A nanobody against Sarcocystatin-A

The starting design is a nanobody (VHH) modelled against the insect protein Sarcocystatin-A. Every structure and every change in binding described here is computed, and none is measured.

Target sequence: MKYVLILCVITLATVAYAQPQCVGCPSEVKGDKLKQSEETLNKSLSKLAAGDGPTYKLVKINSATTQVVSGSKDVINADLKDENDKTKTCDITIWSQPWLENGIEVTFNCPGEPKVVKKHSA

Starting design: EVQLVESGGGLVQPGRSLTLSCAASGFAIENALMGWYRQAPGKQRELVAAIRYDLTTRADSVKGRFTISRDNAKNSIYLQMNSLRPEDTALYYCAAFDFTYSTEMYWGQGTQVTVSS

Residues are numbered sequentially along each chain, not by an antibody scheme. In CDR1, Asn31 rests on target Gln36 and Leu33 on target Gly71. In CDR2, Arg52 forms a salt bridge with target Asp74, while Tyr53, Leu55 and Thr57 cover the target strand around Thr66 and Val68. CDR3 reaches from the target helix bearing Glu39 and Lys43 to the target loop bearing Pro98 and Trp99.

The first variant combines Thr57 to Asp, Arg58 to Tyr and Thr103 to Ser, and is expected to be a stronger binder than the start. Asp57 keeps the packing on target Val68 and Val69 and adds a hydrogen bond to the backbone of target Ser70. Tyr58 gives up a faint contact with target Val23, Ser103 remains peripheral, and Thr56 loses its backbone hydrogen bond with target Gly24. A carboxylate suits an exposed loop backbone, though Asp57 is not tested alone. This becomes the running best.

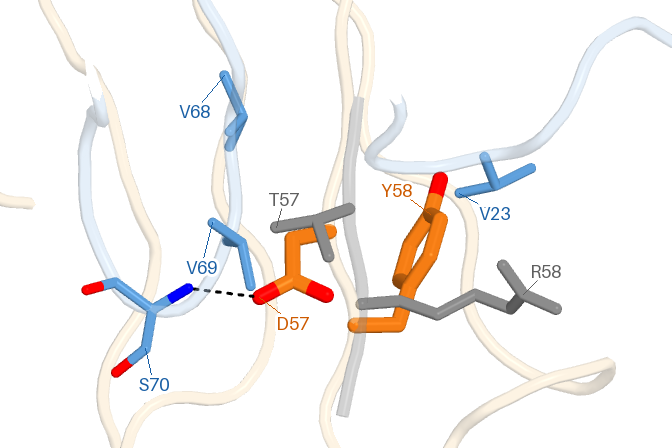
Thr57 to Asp and Arg58 to Tyr, old side chains gray and new ones orange, with target Val23, Val68, Val69 and Ser70 in blue. Throughout, dashed lines are the polar contacts of just the one model drawn; a bond that most other predictions lack is treated as absent in the text.

With Asp98 to Lys, Phe99 to Tyr and Met105 to Gln, the nanobody is expected to be a much weaker binder. Phe99 had packed on target Ser72 and Ser96, and Met105 on target Pro98 and Trp99. Making both more polar may spoil that packing, but the variant cannot be placed reliably and is dropped.

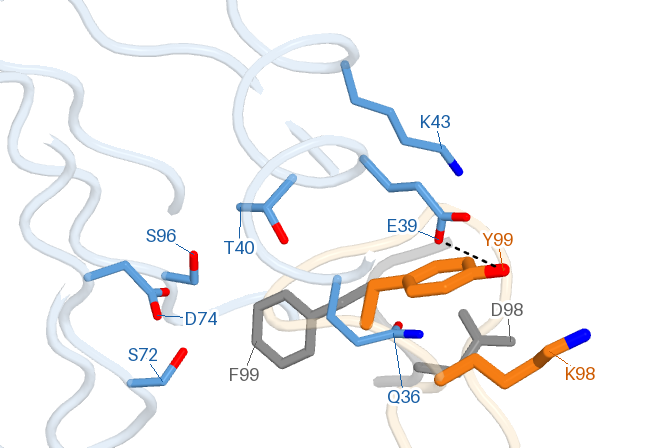
Phe99 to Tyr and Asp98 to Lys, near target Lys43, Ser72 and Ser96.

Asn31 to Gly, Arg52 to Lys and Tyr53 to His also give a much weaker predicted binder, with no dependable pose. Arg52 had bonded to both target Ser72 and Asp74. Lysine keeps the charge but lacks arginine's spread of hydrogen-bond donors, and the other two mutations shrink side chains that lay on target Gln36, Lys33 and Thr66.

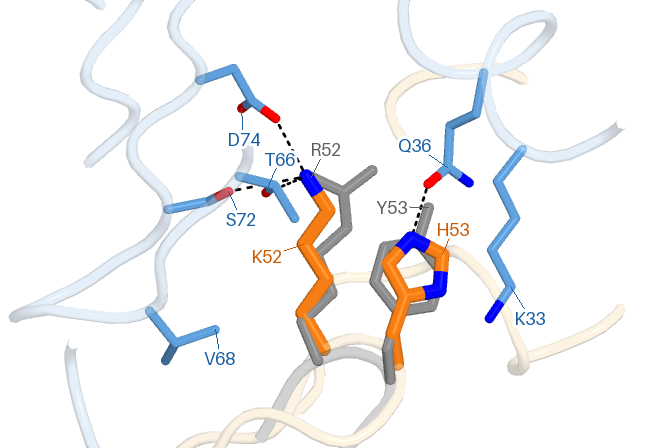
Arg52 to Lys and Tyr53 to His, near target Lys33, Thr66, Ser72 and Asp74.

Ser103 to Thr alone leaves predicted binding about the same. Either side chain only grazes target Ala122, and the running best keeps serine.

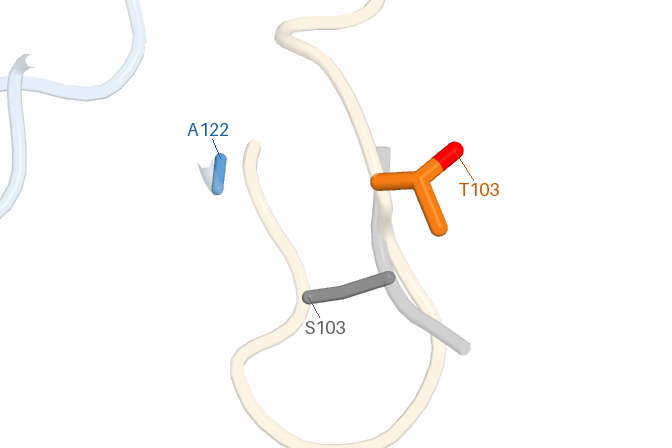
Ser103 to Thr beside target Ala122, with the old binder laid onto the new pose.

A variant carrying Arg52 to Tyr, Tyr53 to Phe and Asp98 to Asn is expected to be a far weaker binder. Its placement is uncertain, but neutral tyrosine cannot replace the salt bridge to target Asp74, which is one plausible cost.

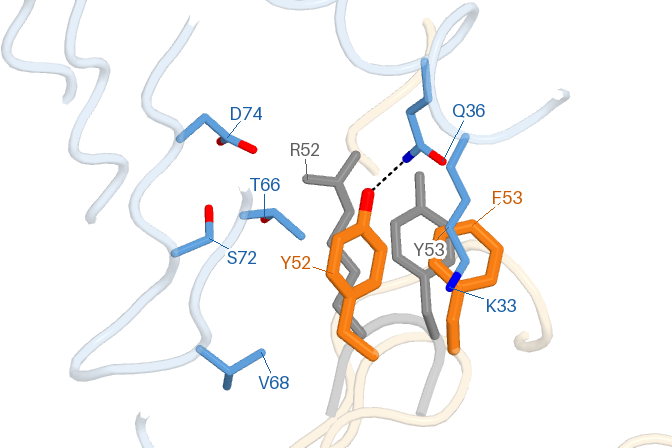
Arg52 to Tyr and Tyr53 to Phe, near target Lys33, Thr66 and Asp74.

Phe97 to Tyr, Phe99 to Leu and Thr100 to Val are together expected to make a stronger binder. Tyr97 keeps a ring on target Pro98 and Ala122 and gains a hydrogen bond to target Lys43. Leu99 packs on target Thr40 and Ser72, leaving target Ser96, and its backbone also bonds to that lysine. Val100 settles against target Glu39, which gains a hydrogen bond from binder Tyr101. CDR3 appears to fit the helix more closely, and all three mutations join the running best.

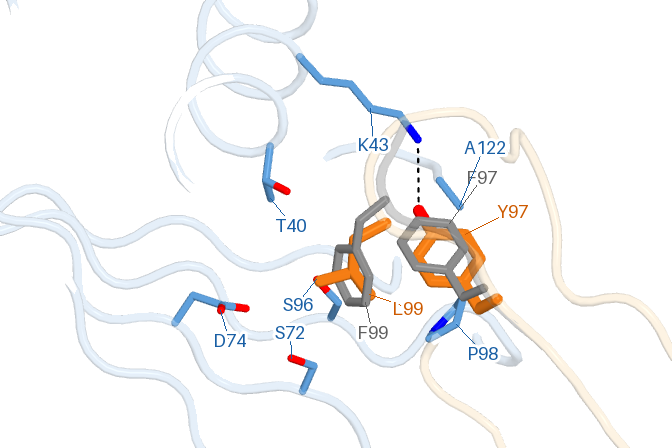
Phe99 to Leu and Phe97 to Tyr, near target Thr40, Lys43, Ser72 and Pro98.

Changing Asn31 to Glu, Tyr53 to Trp and Asp54 to Phe is expected to weaken binding greatly. No trustworthy pose emerges. Asn31 had rested on target Gln36 and Tyr53 on target Lys33 and Thr66, where larger replacements may not fit. Asp54 had no steady partner.

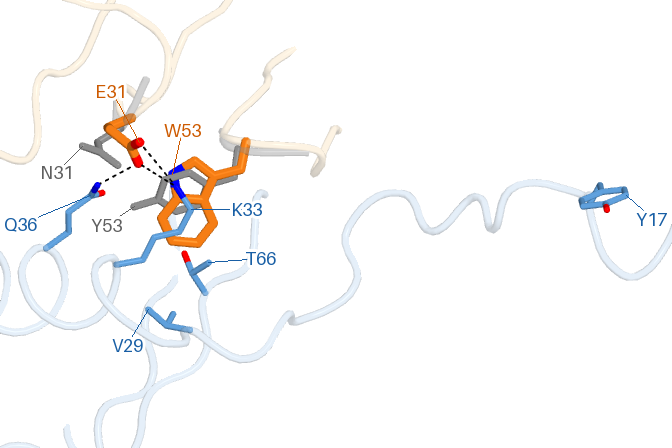
Tyr53 to Trp and Asn31 to Glu, near target Lys33, Gln36 and Thr66.

Arg52 to Ile, Tyr53 to Trp and Asp54 to Leu likewise yield a much weaker predicted binder that cannot be positioned with confidence. Isoleucine offers nothing polar to target Ser72 and Asp74, though the neighboring mutations may share the blame.

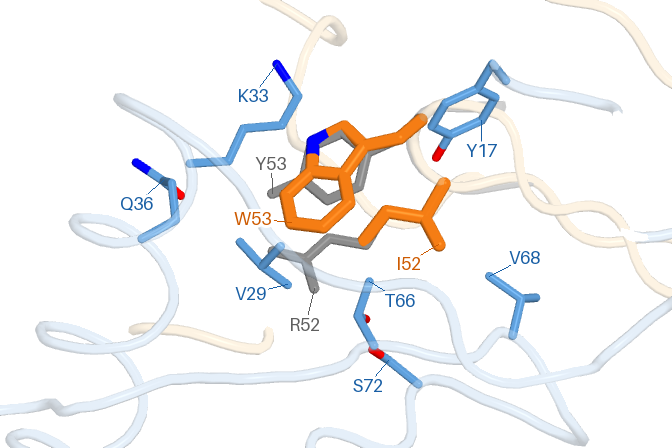
Tyr53 to Trp and Arg52 to Ile, laid onto the earlier pose near target Lys33, Thr66 and Ser72.

Met105 to Tyr, on its own, is expected to give a far weaker binder. Flexible methionine had lain against target Pro98 and Trp99. A rigid ring may be unable to follow that surface, although there is no reliable pose to confirm it.

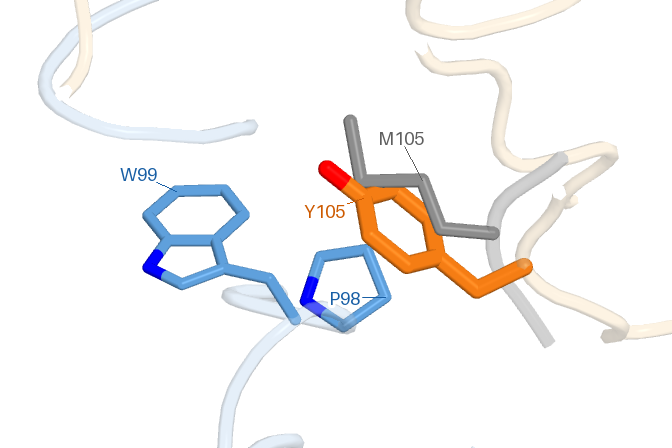
Met105 to Tyr beside target Pro98 and Trp99.

The single mutation Leu33 to Ile sharply lowers predicted binding and leaves the pose unresolved. Leu33 had packed on target Val68 and Gly71. The two side chains match in size and hydrophobicity, so the likely problem is shape, as isoleucine branches closer to the backbone.

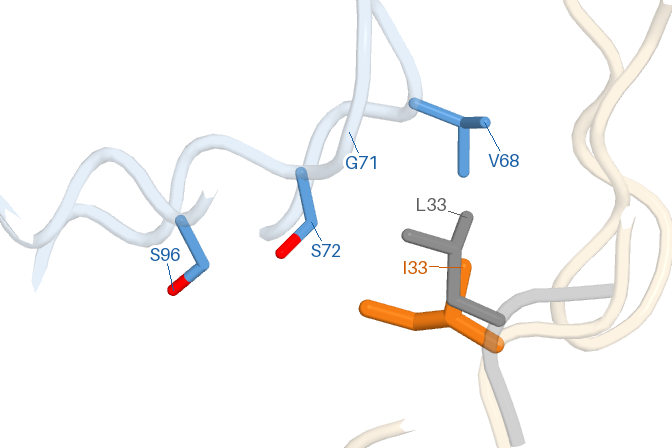
Leu33 to Ile, near target Val68, Gly71 and Ser72.

With Leu99 to Phe, Val100 to Thr and Ser103 to Asp, the design is expected to be a much weaker binder. Positions 99 and 100 keep their partners, some packing is added, and Asp103 forms salt bridges with target Lys43 and Lys47. Tyr101 loses its hydrogen bond to target Glu39, but the contacts do not explain so large a drop. New salt bridges are no guarantee of improvement.

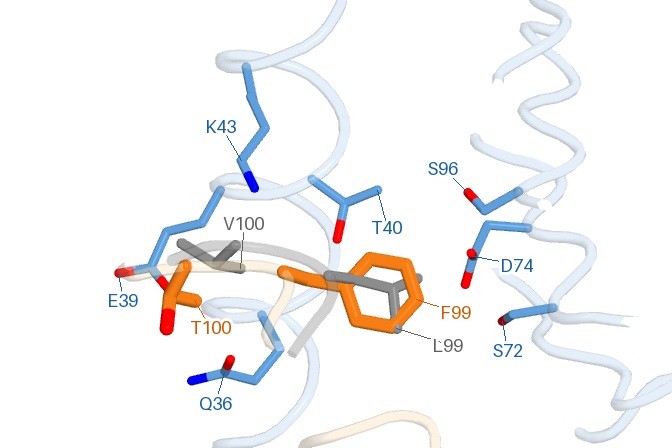
Leu99 to Phe and Val100 to Thr, near target Glu39, Thr40, Lys43 and Ser96.

Leu33 to Thr, Tyr53 to Leu and Thr56 to Leu make a far weaker predicted binder with no settled placement. Thr56 had only brushed target Val68, whereas Leu33 had packed on target Val68 and Gly71, and Tyr53 on target Lys33 and Thr66. Smaller residues may cover those patches poorly.

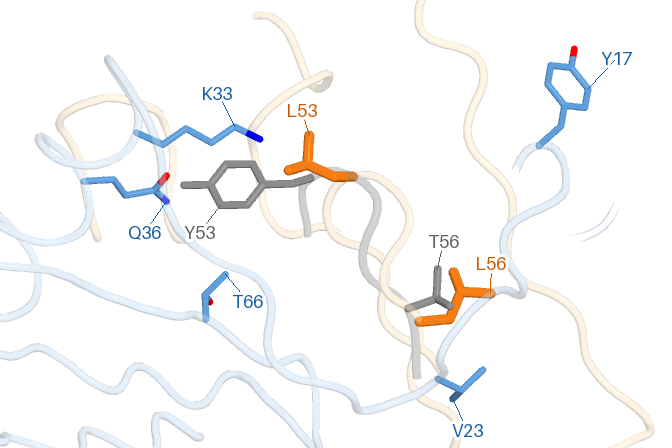
Thr56 to Leu and Tyr53 to Leu, near target Val23, Lys33 and Thr66.

The combination of Asn31 to Asp, Asp54 to Glu and Thr56 to Ser is expected to bind much more weakly. Only Asn31 had a firm contact, with target Gln36. The added charge or an altered loop shape could matter, but without a credible pose the cause stays open.

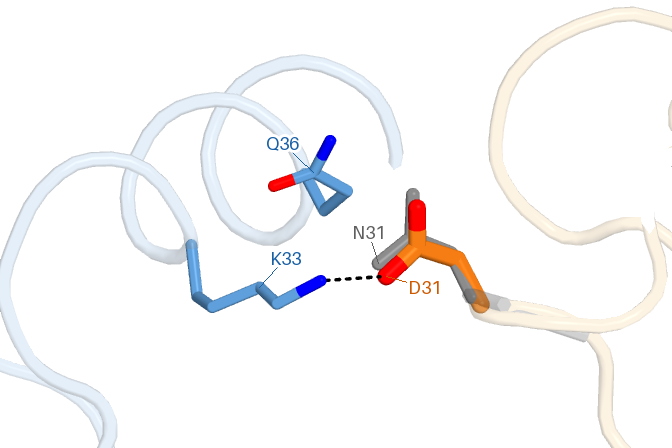
Asn31 to Asp beside target Lys33 and Gln36.

Ser103 to Thr, now in the design carrying Tyr97, Leu99 and Val100, is expected to give a stronger binder. Both residues merely skim target Ala122, so the contacts do not account for the gain. The same mutation was neutral earlier, which may reflect a dependence on the surrounding loop. Thr103 enters the running best.

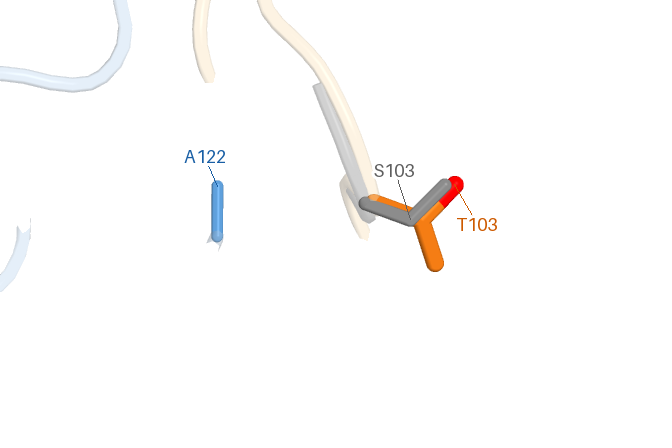
Ser103 to Thr beside target Ala122.

For Leu33 to Phe, Leu55 to Asn and Asp98 to Asn, the prediction is a much weaker binder of uncertain pose. Phenylalanine may crowd target Gly71, and asparagine may poorly replace leucine's packing on target Ser27, Thr66 and Val68. Asp98 had only a glancing contact with target Lys43.

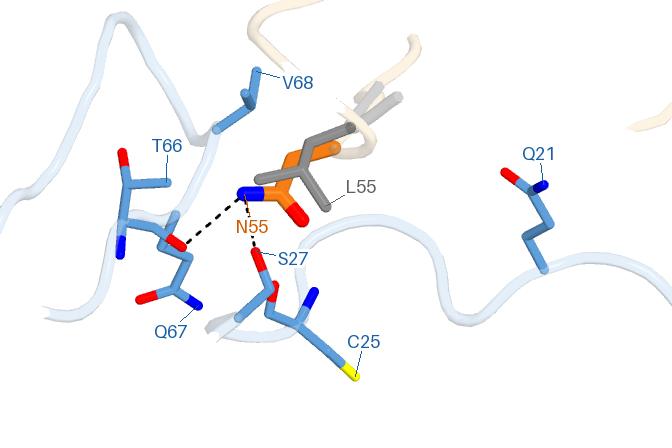
Leu55 to Asn, near target Ser27, Thr66 and Val68.

Leu55 to Gln, Ser102 to Val and Thr103 to Gln are expected to produce a far weaker binder. Gln55 hydrogen-bonds to target Ser27 and the backbone of target Cys25 but leaves target Thr66, which also loses its bond to binder Arg52. Gln103 packs on target Lys43, while that lysine's hydrogen bonds to Tyr97 and the binder backbone at 99 and 102 disappear. These losses plausibly outweigh the new contacts.

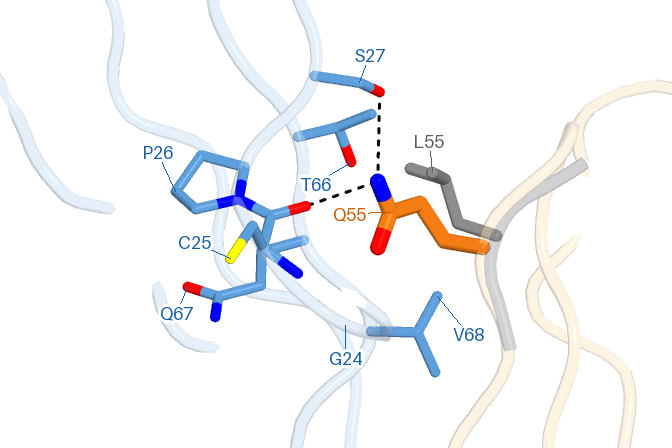
Leu55 to Gln, near target Cys25, Ser27, Thr66 and Val68.

Val100 to Asn alone greatly weakens predicted binding, and the variant finds no clear placement. Valine had packed on target Glu39, so a compact side chain branched near the backbone may matter here.

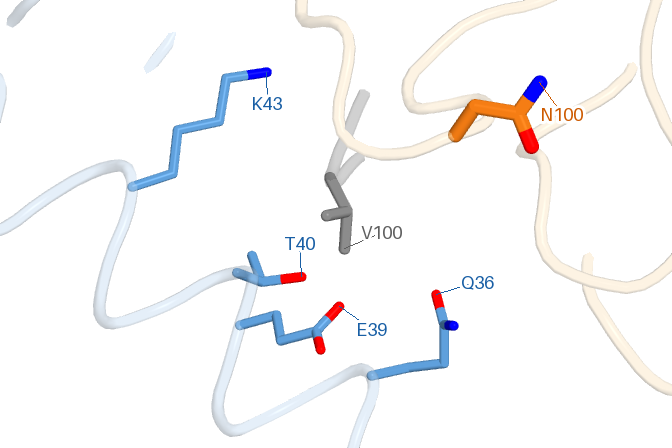
Val100 to Asn, laid onto the earlier pose near target Gln36, Glu39 and Lys43.

With Val100 to Thr, predicted binding is essentially unchanged. Threonine packs on target Gln36 and Glu39, while Leu33 gains target Val68 and Arg52 loses its bond to target Thr66. Threonine shares valine's shape, suggesting that shape matters more than polarity here, and that the earlier joint changes involving position 100 owe more to their other mutations. The running best keeps valine.

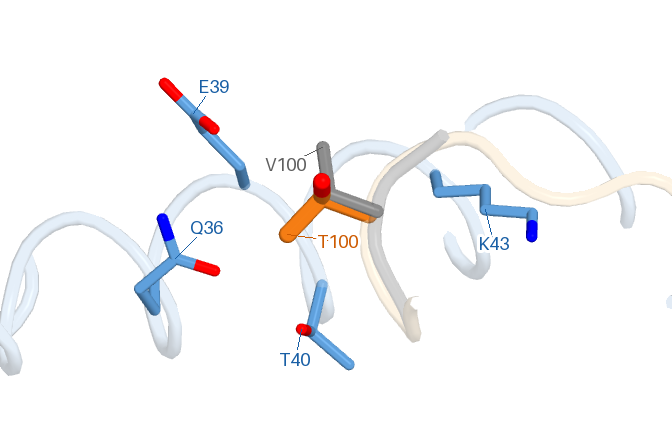
Val100 to Thr, near target Gln36, Glu39 and Thr40.

The best design overall carries Thr57 to Asp, Arg58 to Tyr, Phe97 to Tyr, Phe99 to Leu and Thr100 to Val, with position 103 back at threonine. It is expected to be a much stronger binder than the start, and its interface is modelled with confidence.

Final design: EVQLVESGGGLVQPGRSLTLSCAASGFAIENALMGWYRQAPGKQRELVAAIRYDLTDYADSVKGRFTISRDNAKNSIYLQMNSLRPEDTALYYCAAYDLVYSTEMYWGQGTQVTVSS

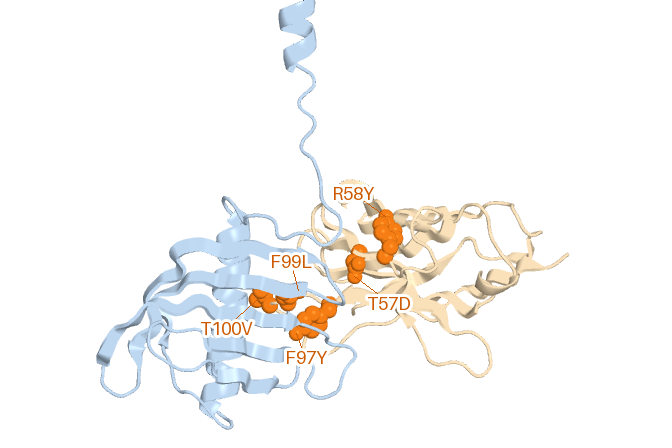
The final complex, with the target pale blue, the binder pale orange and side chains that differ from the start as orange spheres.

Along the target's strands and nearby loops, the predictions favor binder Arg52 paired with target Asp74, Tyr53 and Leu55 covering target Thr66, and Asp57 bonding to the backbone of target Ser70. At the helix, they favor Asn31 on target Gln36, valine or threonine at binder position 100 against target Glu39, and a CDR3 that hydrogen-bonds to target Lys43 through Tyr97 and the backbones of Leu99 and Ser102. In that loop, threonine is preferred to serine at 103. Leu33 on target Gly71 and flexible Met105 on target Pro98 and Trp99 supply nonpolar packing.

The predictions argue most directly against isoleucine at binder position 33, asparagine at 100 and tyrosine at 105. From combined mutations only, they also disfavor replacing Arg52 or Tyr53, or trading the hydrogen bonds around target Lys43 for new contacts elsewhere.